Side-chain substitutions in a nanobody against a molluscan protein

The starting design is a 122-residue nanobody (VHH) for which modelling finds no reliable position on its target, a U2A'/phosphoprotein 32 family A C-terminal domain-containing protein from Mollusca. All structures and outcomes here are computed predictions, and none comes from experiment.

Target sequence: MALTEAKSGARARWSLAYSNLAGPPVELTRKYGNIIEELDMSNNRVSDLRFLADFPKLNTLVVDHNAIHSHVKIPYMPGLHTIWLNHNSVKNLGIFLETLSKNCPNLRYLSLMNNEAAPSYFNGGTLQQYTEFRYLVISSLSKLEYLDFQPVTQQERREAEKAYSIKVKKKTSKGSIKKSSTENLS

Starting nanobody: QVQLQESGGGLVQPGGSLRLSCAASGFTSDYVVMYWVRQAPGEGREWVSVILLSSGSTYYADSVKGRFTIARDNVKNTLYLLMDSLKSDDTAVYYCAALEFDTPRKPPYQHWGQGTQVTVSS

A model of the two together, with the target as the first chain:
């Protein structure tokens, strides 16, 4: 059956759930890595995401119920837009978000439910703690559209930028005064 | 076209049990998140339970954990919420909802059912 499928055509969507894997099999990666767009590795023993470099077309990664920690290494993946990472071991949100923002700059959909760093109303966190978590993630990921399956609203993005701006942009010096409506409009 | 239709609501005594059903059809993606969401009178909507159809993973709000069970019948494409040990605080309209992820370039599509009333009379 597997040989017949390989001869009949390529598959862009793969699920390797519940397979006790630390990463995708070498044979799958060599034969299909260049065409796989969606990879489900849920309920495995994944702790290292460097294998993602072998999947240049990957846009969707599901790694729920794995062993991913805050210091996970991720290659540069500008095409990766969706990561489901529920039930992992992320404890230091700042370190994790630095890695994500650098290596997944176009991330639109992220889920981190049931990680220690991600208090949520599904696992006993307070609303204030969850709001602070959302603002930090939103401020770190400029293109994020959904977090924990909830939309990122324009209001949340404004509040997140007020609370957690990573850098303070230098203001134009007094000798270079641009008295335009830009300051009033933005 | 996605269609979600809830049924199974009704009046029940505290401590009682109820099973809600949501007939679901029309998904075009394998990456669908389905929810039970409730809204009590004068309140905002509260997520009750979530199931990820691709992995089967389930999640529960703390207010219902241990009392409610989300389950899916893949053959009938029906989502269930099994509610045990019901309390007056569980009185609400219960909605079946889905978030369908089509591609990373398009926003997910949000789908809602019409809701079914659950009343727990004290």
């Amino acid at each position: 059956m597997a040989l017949t499928e390989a001869k009949s055509g390529a598959r862009a969507r793969w699920s390797l759930a519940y397979s006790n894997l630390a990463g995708p099999p070498v044979e799958l990666t060599r034969k299909y890595g260049n065409i796989i767009e969606e990879l489900d590795m849920s309920n495995n023993r994944v702790s290292d995401l460097r294998f993602l470099a072998d999947f240049p077309k990957l846009n969707t990664l599901v790694v729920d119920h794995n062993a991913i920690h805050s210091h996970v290494k991720i290659p540069y993946m500008p095409g990766l837009h969706t990561i489901w990472l529920n039930h992992n071991s992320v404890k230091n949100l700042g370190i994790f978000l630095e890695t994500l923002s650098k290596n997944c700059p176009n991330l639109r959909y992220l889920s981190l439910m049931n990680n220690e760093a991600a208090p949520s109303y599904f696992n006993g966190g307070t609303l204030q703690q969850y709001t602070e978590f959302r603002y930090l993630v939103i401020s770190s990921l400029s293109k994020l559209e959904y977090l924990d399956f909830q939309p990122v609203t324009q209001q949340e993005r404004r509040e997140a930028e007020k609370a957690y701006s990573i850098k303070v942009k230098k203001k134009t010096s007094k000798g270079s005064i641009k008295k335009s409506s830009t300051e009033n409009l933005s | 076209q996605v269609q979600l239709q809830e049924s199974g609501g009704g009046l029940v005594q505290p401590g009682g049990s109820l099973r809600l059903s949501c007939a679901a059809s029309g998904f075009t993606s394998d990456y669908v998140v389905m929810y039970w969401v409730r809204q009590a009178p004068g309140e905002g909507r509260e997520w009750v339970s979530v199931i990820l159809l691709s992995s089967g993973s389930t999640y529960y709000a703390d207010s219902v954990k241990g009392r409610f069970t989300i389950a899916r019948d893949n053959v009938k494409n029906t989502l269930y919420l099994l509610m045990d040990s019901l309390k007056s605080d569980d009185t609400a309209v219960y909605y079946c909802a889905a978030l369908e992820f089509d591609t990373p370039r398009k926003p997910p599509y949000q789908h809602w059912g019409q809701g079914t009333q659950v009343t727990v009379s004290s």

Residues are numbered sequentially along each chain, not by an antibody scheme. Each candidate is built on the current lead, the best design so far, and compared with it.

The first candidate combines D30W and V33F in the binder's CDR1 with P108S in CDR3. Since the starting design cannot be placed, none of its residues has known contacts. Carrying these substitutions, the binder is predicted to bind worse than the current lead. Two added aromatic side chains offer more surface to bury, but no dependable pose emerges.

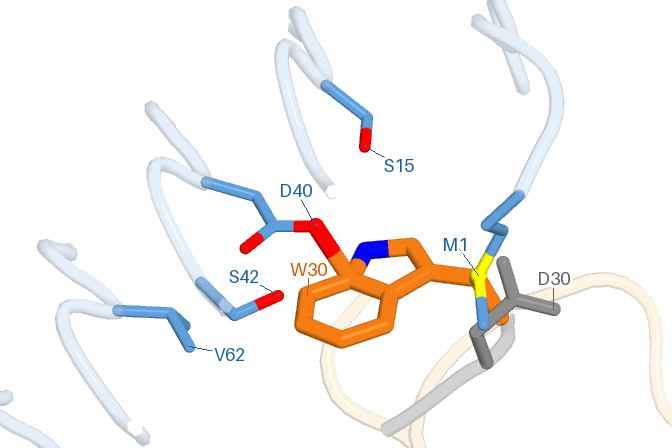
D30W near target S15, D40 and V62, with the old binder laid onto the new pose; in close-ups the old side chain is gray, the new one orange and target residues blue. Throughout, dashed lines are the polar contacts of just the one model drawn; only those that persist from model to model count as bonds in the text.

K106G removes a long, positively charged side chain from CDR3. This variant is modelled as a weaker binder than the current lead. Its position is uncertain too, and glycine may simply loosen a loop that has nothing to hold it.

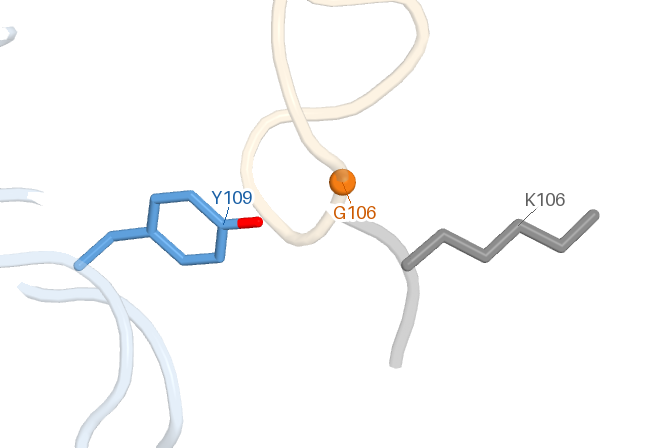
K106G beside target Y109.

The next candidate places an aromatic substitution in each loop: Y31W in CDR1, S55Y in CDR2 and L99Y in CDR3. Its predicted binding trails that of the current lead. With no trustworthy contacts to inspect, the loss cannot be traced to any one ring.

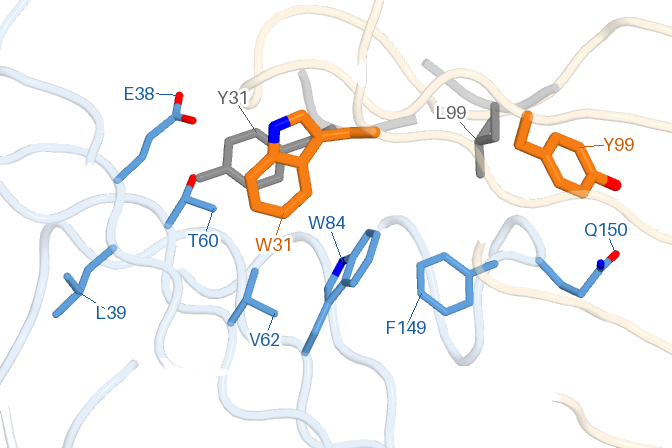
Y31W and L99Y among target E38, V62, W84 and F149.

P107R exchanges a rigid CDR3 proline for a flexible, positively charged arginine. With this substitution, affinity is expected to decrease. The binder remains unplaced, so there is no evidence that the charge finds a partner.

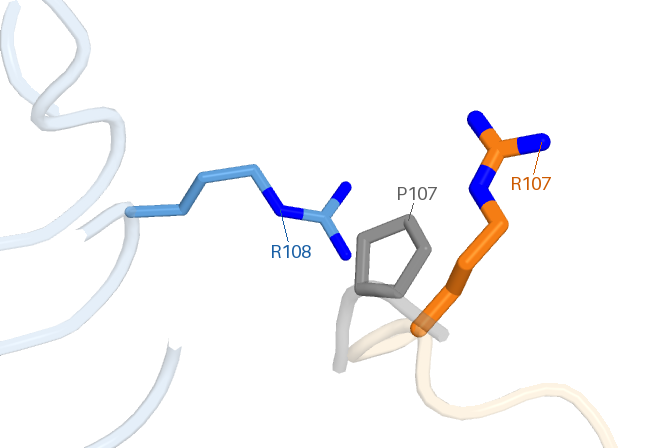
P107R near target R108, with the old binder laid onto the new pose.

P107K puts lysine in place of the same proline. If it is introduced, binding is predicted to weaken, again without a settled pose. Both basic replacements fare poorly, which may mean that the proline usefully restrains the starting loop.

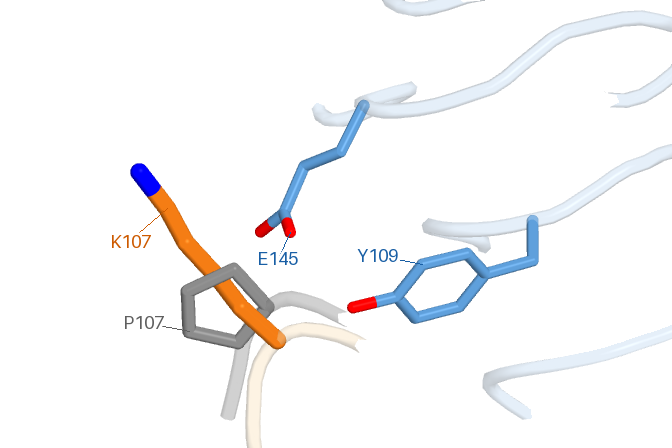
P107K with target Y109 and E145.

R105G strips the side chain from a nearby CDR3 arginine. Carrying it, the binder is computed to bind less well than the current lead. Lost charge and added flexibility are both possible causes, and the structure is too uncertain to separate them.

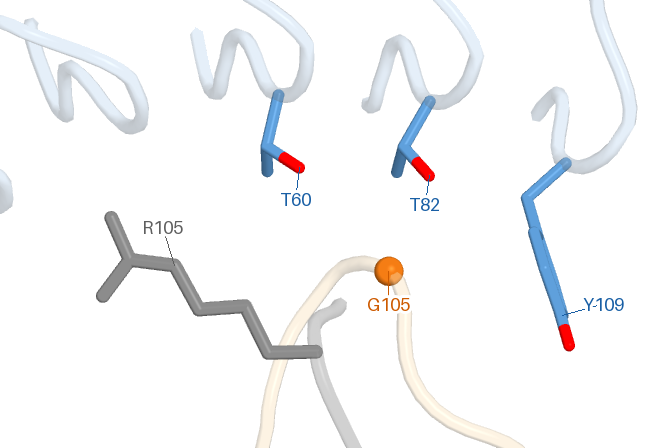
R105G near target T60, T82 and Y109, with the old binder laid onto the new pose.

Another candidate joins S54H and Y59Q in CDR2 to P108W in CDR3, adding two aromatic side chains and removing one. This variant is predicted to be a weaker binder than the current lead. It yields no reliable interface to explain why.

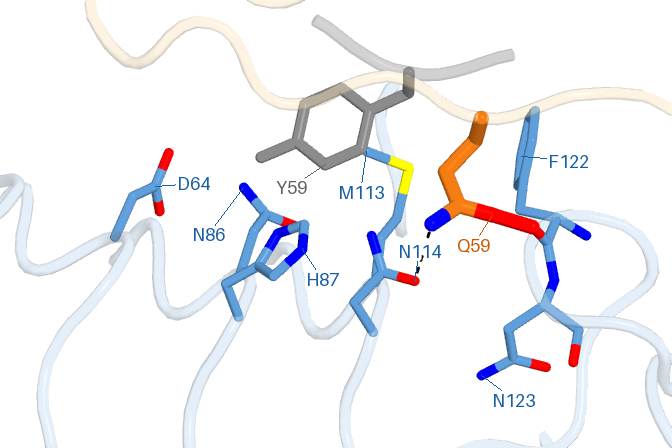
Y59Q among target N86, M113, N114 and F122.

P108A trades a CDR3 proline ring for a methyl group and frees the backbone NH. Modelled binding by this variant falls below that of the current lead. The freed backbone is apparently not enough to give the binder a definite position.

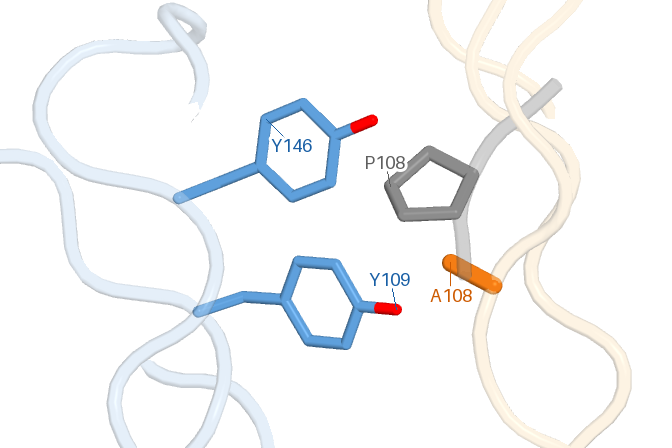
P108A with target Y109 and Y146.

P108Y puts a large aromatic side chain at the same position. Here affinity is expected to drop, and the pose stays unresolved. Since small and large replacements both lose ground, size alone is unlikely to be the cause.

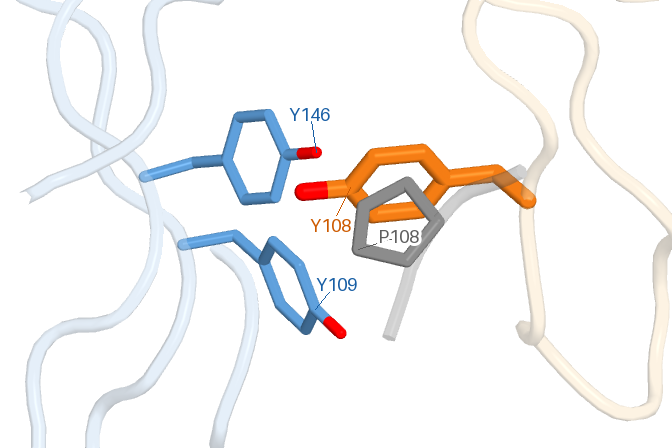
P108Y with target Y109 and Y146.

D102I, T103A and P107R together replace two polar CDR3 residues with nonpolar ones and make the loop more positive. If they are introduced, predicted binding weakens. No contacts can be assigned to account for this, and the starting design remains the current lead.

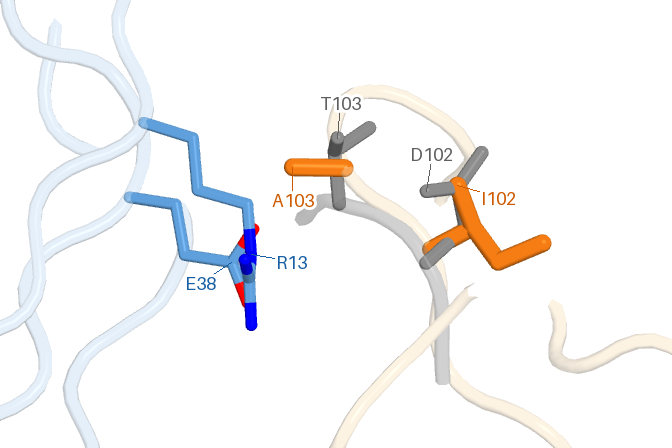
D102I and T103A near target R13 and E38, with the old binder laid onto the new pose.

The next candidate combines S54H in CDR2 with P107K and P108A in CDR3, replacing a serine and two adjacent prolines. Carrying all three, the binder is predicted to bind better than the current lead, and they are carried forward.

The nanobody now has a defined pose. Its H54 rests against target W84, on a strand, while its K107 only grazes target R108 and Y109. Binder A108 packs against target Y109 and hydrogen-bonds to it through the backbone. Removing both prolines plausibly lets CDR3 lie against the target while histidine supplies a flat partner for tryptophan. P107K and P108A were each unfavorable alone, and S54H has not been isolated, so the credit belongs to the combination.

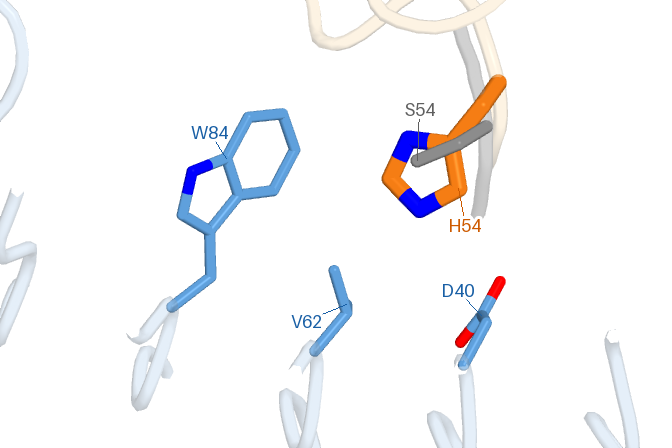
S54H with target D40, V62 and W84.

Y31H, K106G and A108P are made on this new lead. Binder Y31 lightly brushes target E38, D40 and V62. Binder K106 lies against target N59 and makes a backbone hydrogen bond to target R108, and binder A108 holds target Y109. The triple variant is modelled as a weaker binder than the current lead, and the defined pose disappears. Proline restricts the backbone and cannot donate a hydrogen bond, so its return at 108 is a reasonable suspect, though the other two substitutions may contribute.

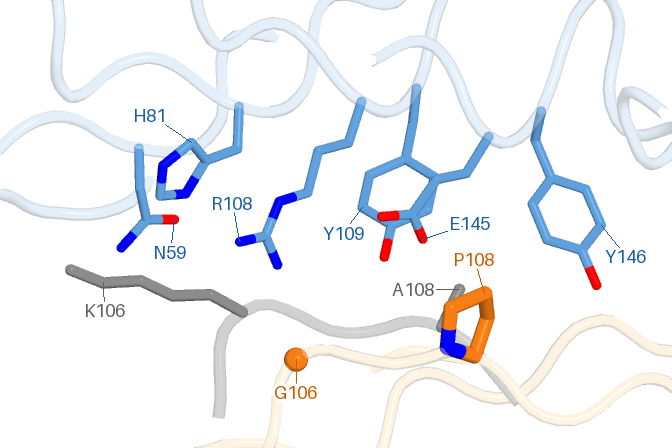
K106G and A108P among target N59, H81, R108 and Y109.

D30Y replaces a CDR1 aspartate that makes only glancing contact with target R13. Predicted binding by this variant far surpasses that of the current lead, and the substitution is kept. Binder Y30 packs against the arginine, and its neighbor Y31 now packs against target W84, although binder K106 leaves target N59. Aspartate might seem the natural partner for arginine, but here it hardly reaches. Tyrosine is longer, and an aromatic face suits both the guanidinium group and the aliphatic stem of arginine. It probably helps seat CDR1 as a whole.

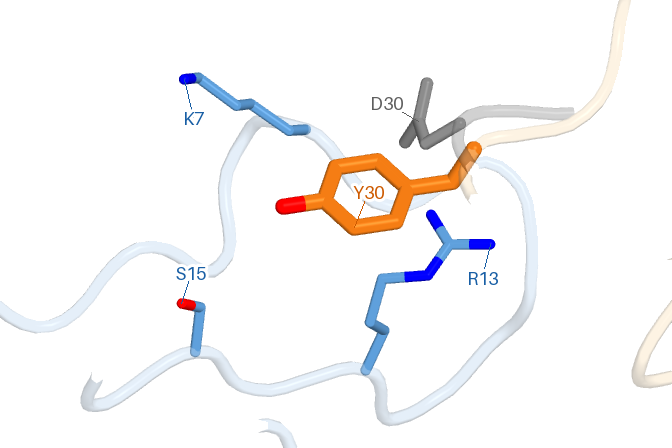
D30Y with target K7, R13 and S15.

Y30Q, L99W and F101Q alter three packing residues. Binder Y30 lies on target R13, while in CDR3, L99 meets target Y146 and F149, and F101 meets target W84, Y109 and F149. With these substitutions, affinity is expected to stay about the same, and the current lead is retained.

The contacts nonetheless change. Binder Q30 hydrogen-bonds to target E38. Binder Q101 hydrogen-bonds to target T60 and T82 and packs against target T82 and Y109. Binder W99 spreads across target W84, Y109, Y146 and F149, and elsewhere binder Y59 loses its packing on target N86. The tryptophan may cover the aromatic surface that phenylalanine vacates, with gains and losses roughly cancelling, but none of the substitutions is shown to be neutral alone.

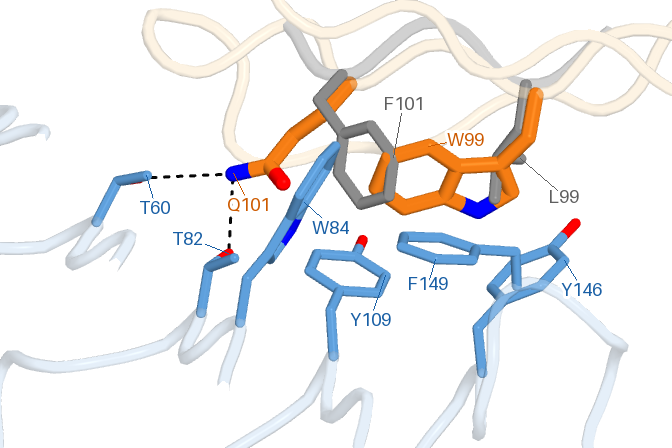
L99W and F101Q among target T60, T82, W84, Y109, Y146 and F149.

L99F, P104Y and A108I each enlarge a CDR3 residue. In the current lead, L99 contacts target Y146 and F149, P104 just reaches target E38, and A108 sits against target Y109. If the three are introduced, binding is predicted to weaken greatly. The binder can no longer be placed with confidence. Branched isoleucine could crowd the close backbone approach at 108, or losing the proline could reshape the loop, but no contacts are available to decide.

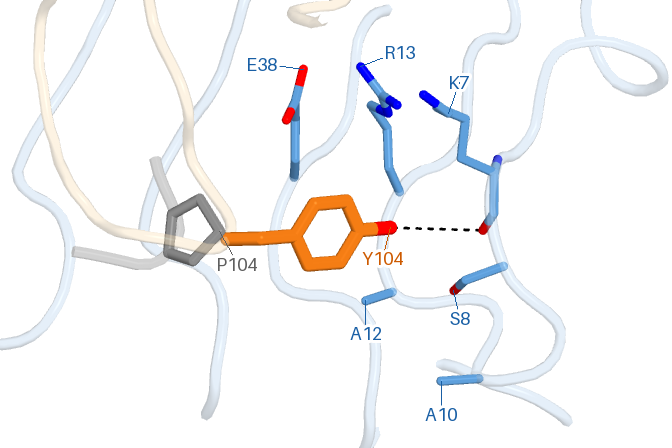
P104Y near target K7, R13 and E38.

T103Y replaces a CDR3 threonine that hydrogen-bonds to target E38 and packs against both it and target T60. Carrying this substitution, the binder is computed to bind far worse than the current lead.

The tyrosine does find partners, packing against target T60, T82 and Y109 and hydrogen-bonding to target W84, and binder H54 gains a hydrogen bond to target D40. However, the bond to target E38 is gone, as is the backbone bond from binder A108 to target Y109. In the binder's framework, A61 loses its packing on target Y121, and K65 its hydrogen bond to the backbone of target F122. The large ring appears to shift the whole nanobody, so a residue can look well accommodated while costing contacts far away.

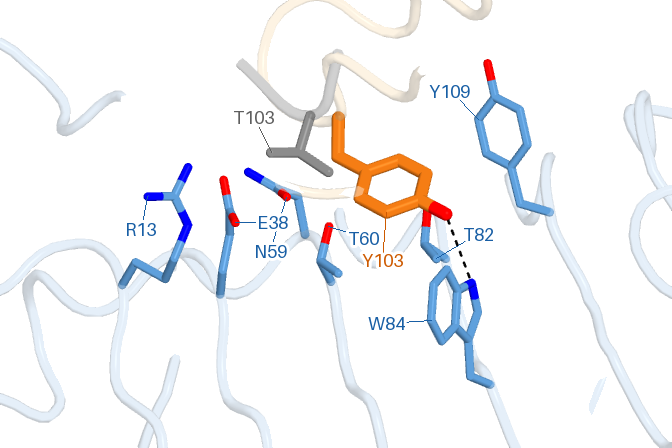
T103Y among target E38, T60, T82, W84 and Y109.

K106G is now made alone on the current lead, where the lysine packs against target H81 and bonds through its backbone to target R108. This variant is predicted to be a stronger binder than the current lead, and replaces it. Binder G106 makes backbone hydrogen bonds to both target R108 and Y109, and binder T103 gains one to target H81. Removing the side chain probably lets the loop settle closer, and may ease repulsion from target R108. The same substitution was unfavorable in the starting design and alongside Y31H and A108P. Both of those variants had proline at 108 and lacked Y30, which suggests that glycine helps only when the rest of the interface holds the loop in place.

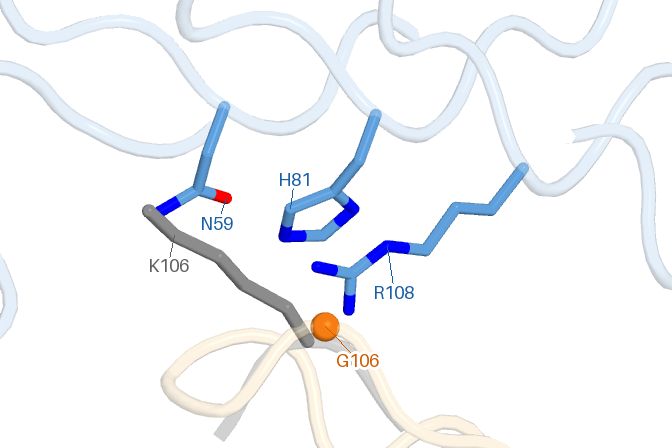
K106G with target N59, H81 and R108.

This candidate ranks best in the series. It carries D30Y, S54H, K106G, P107K and P108A, has a confidently modelled interface, and is predicted to bind far better than the starting design.

Final nanobody: QVQLQESGGGLVQPGGSLRLSCAASGFTSYYVVMYWVRQAPGEGREWVSVILLHSGSTYYADSVKGRFTIARDNVKNTLYLLMDSLKSDDTAVYYCAALEFDTPRGKAYQHWGQGTQVTVSS

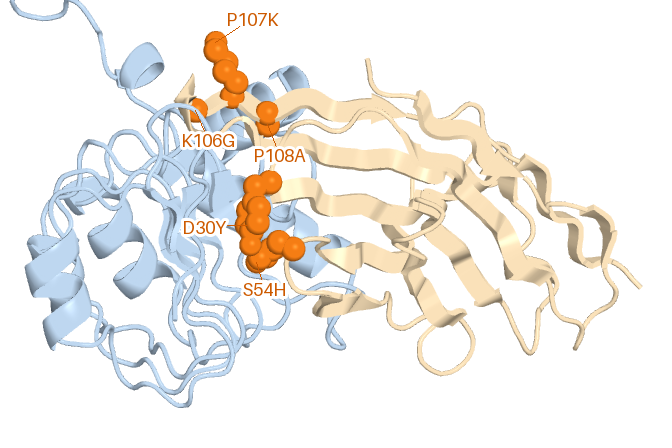
The whole final complex, with the target pale blue, the binder pale orange and the side chains that differ from the start as orange spheres.

Against this target, the predictions favor aromatic and nonpolar side chains over the patch formed by target W84, Y109, Y146 and F149. Binder Y31, V33, L52, H54, L99 and F101 cover it, and a tyrosine at binder position 30 extends the interface to target R13. A second patch, around target Y121 and F122, is met by binder W47, V50, Y59, A61, D62 and K65 through packing and hydrogen bonds involving the backbone. Most of these were never varied, so their role is inferred from the modelled structure.

In CDR3, the predictions favor small residues that let the backbone approach the target: threonine at 103 for target E38 and T60, and glycine at 106 and alanine at 108 for target R108 and Y109. The last two are favored only in combination with the other retained substitutions. The predictions argue against a bulky ring at 103 and, less certainly because the substitutions came in groups, against proline or isoleucine at 108 once the loop is seated.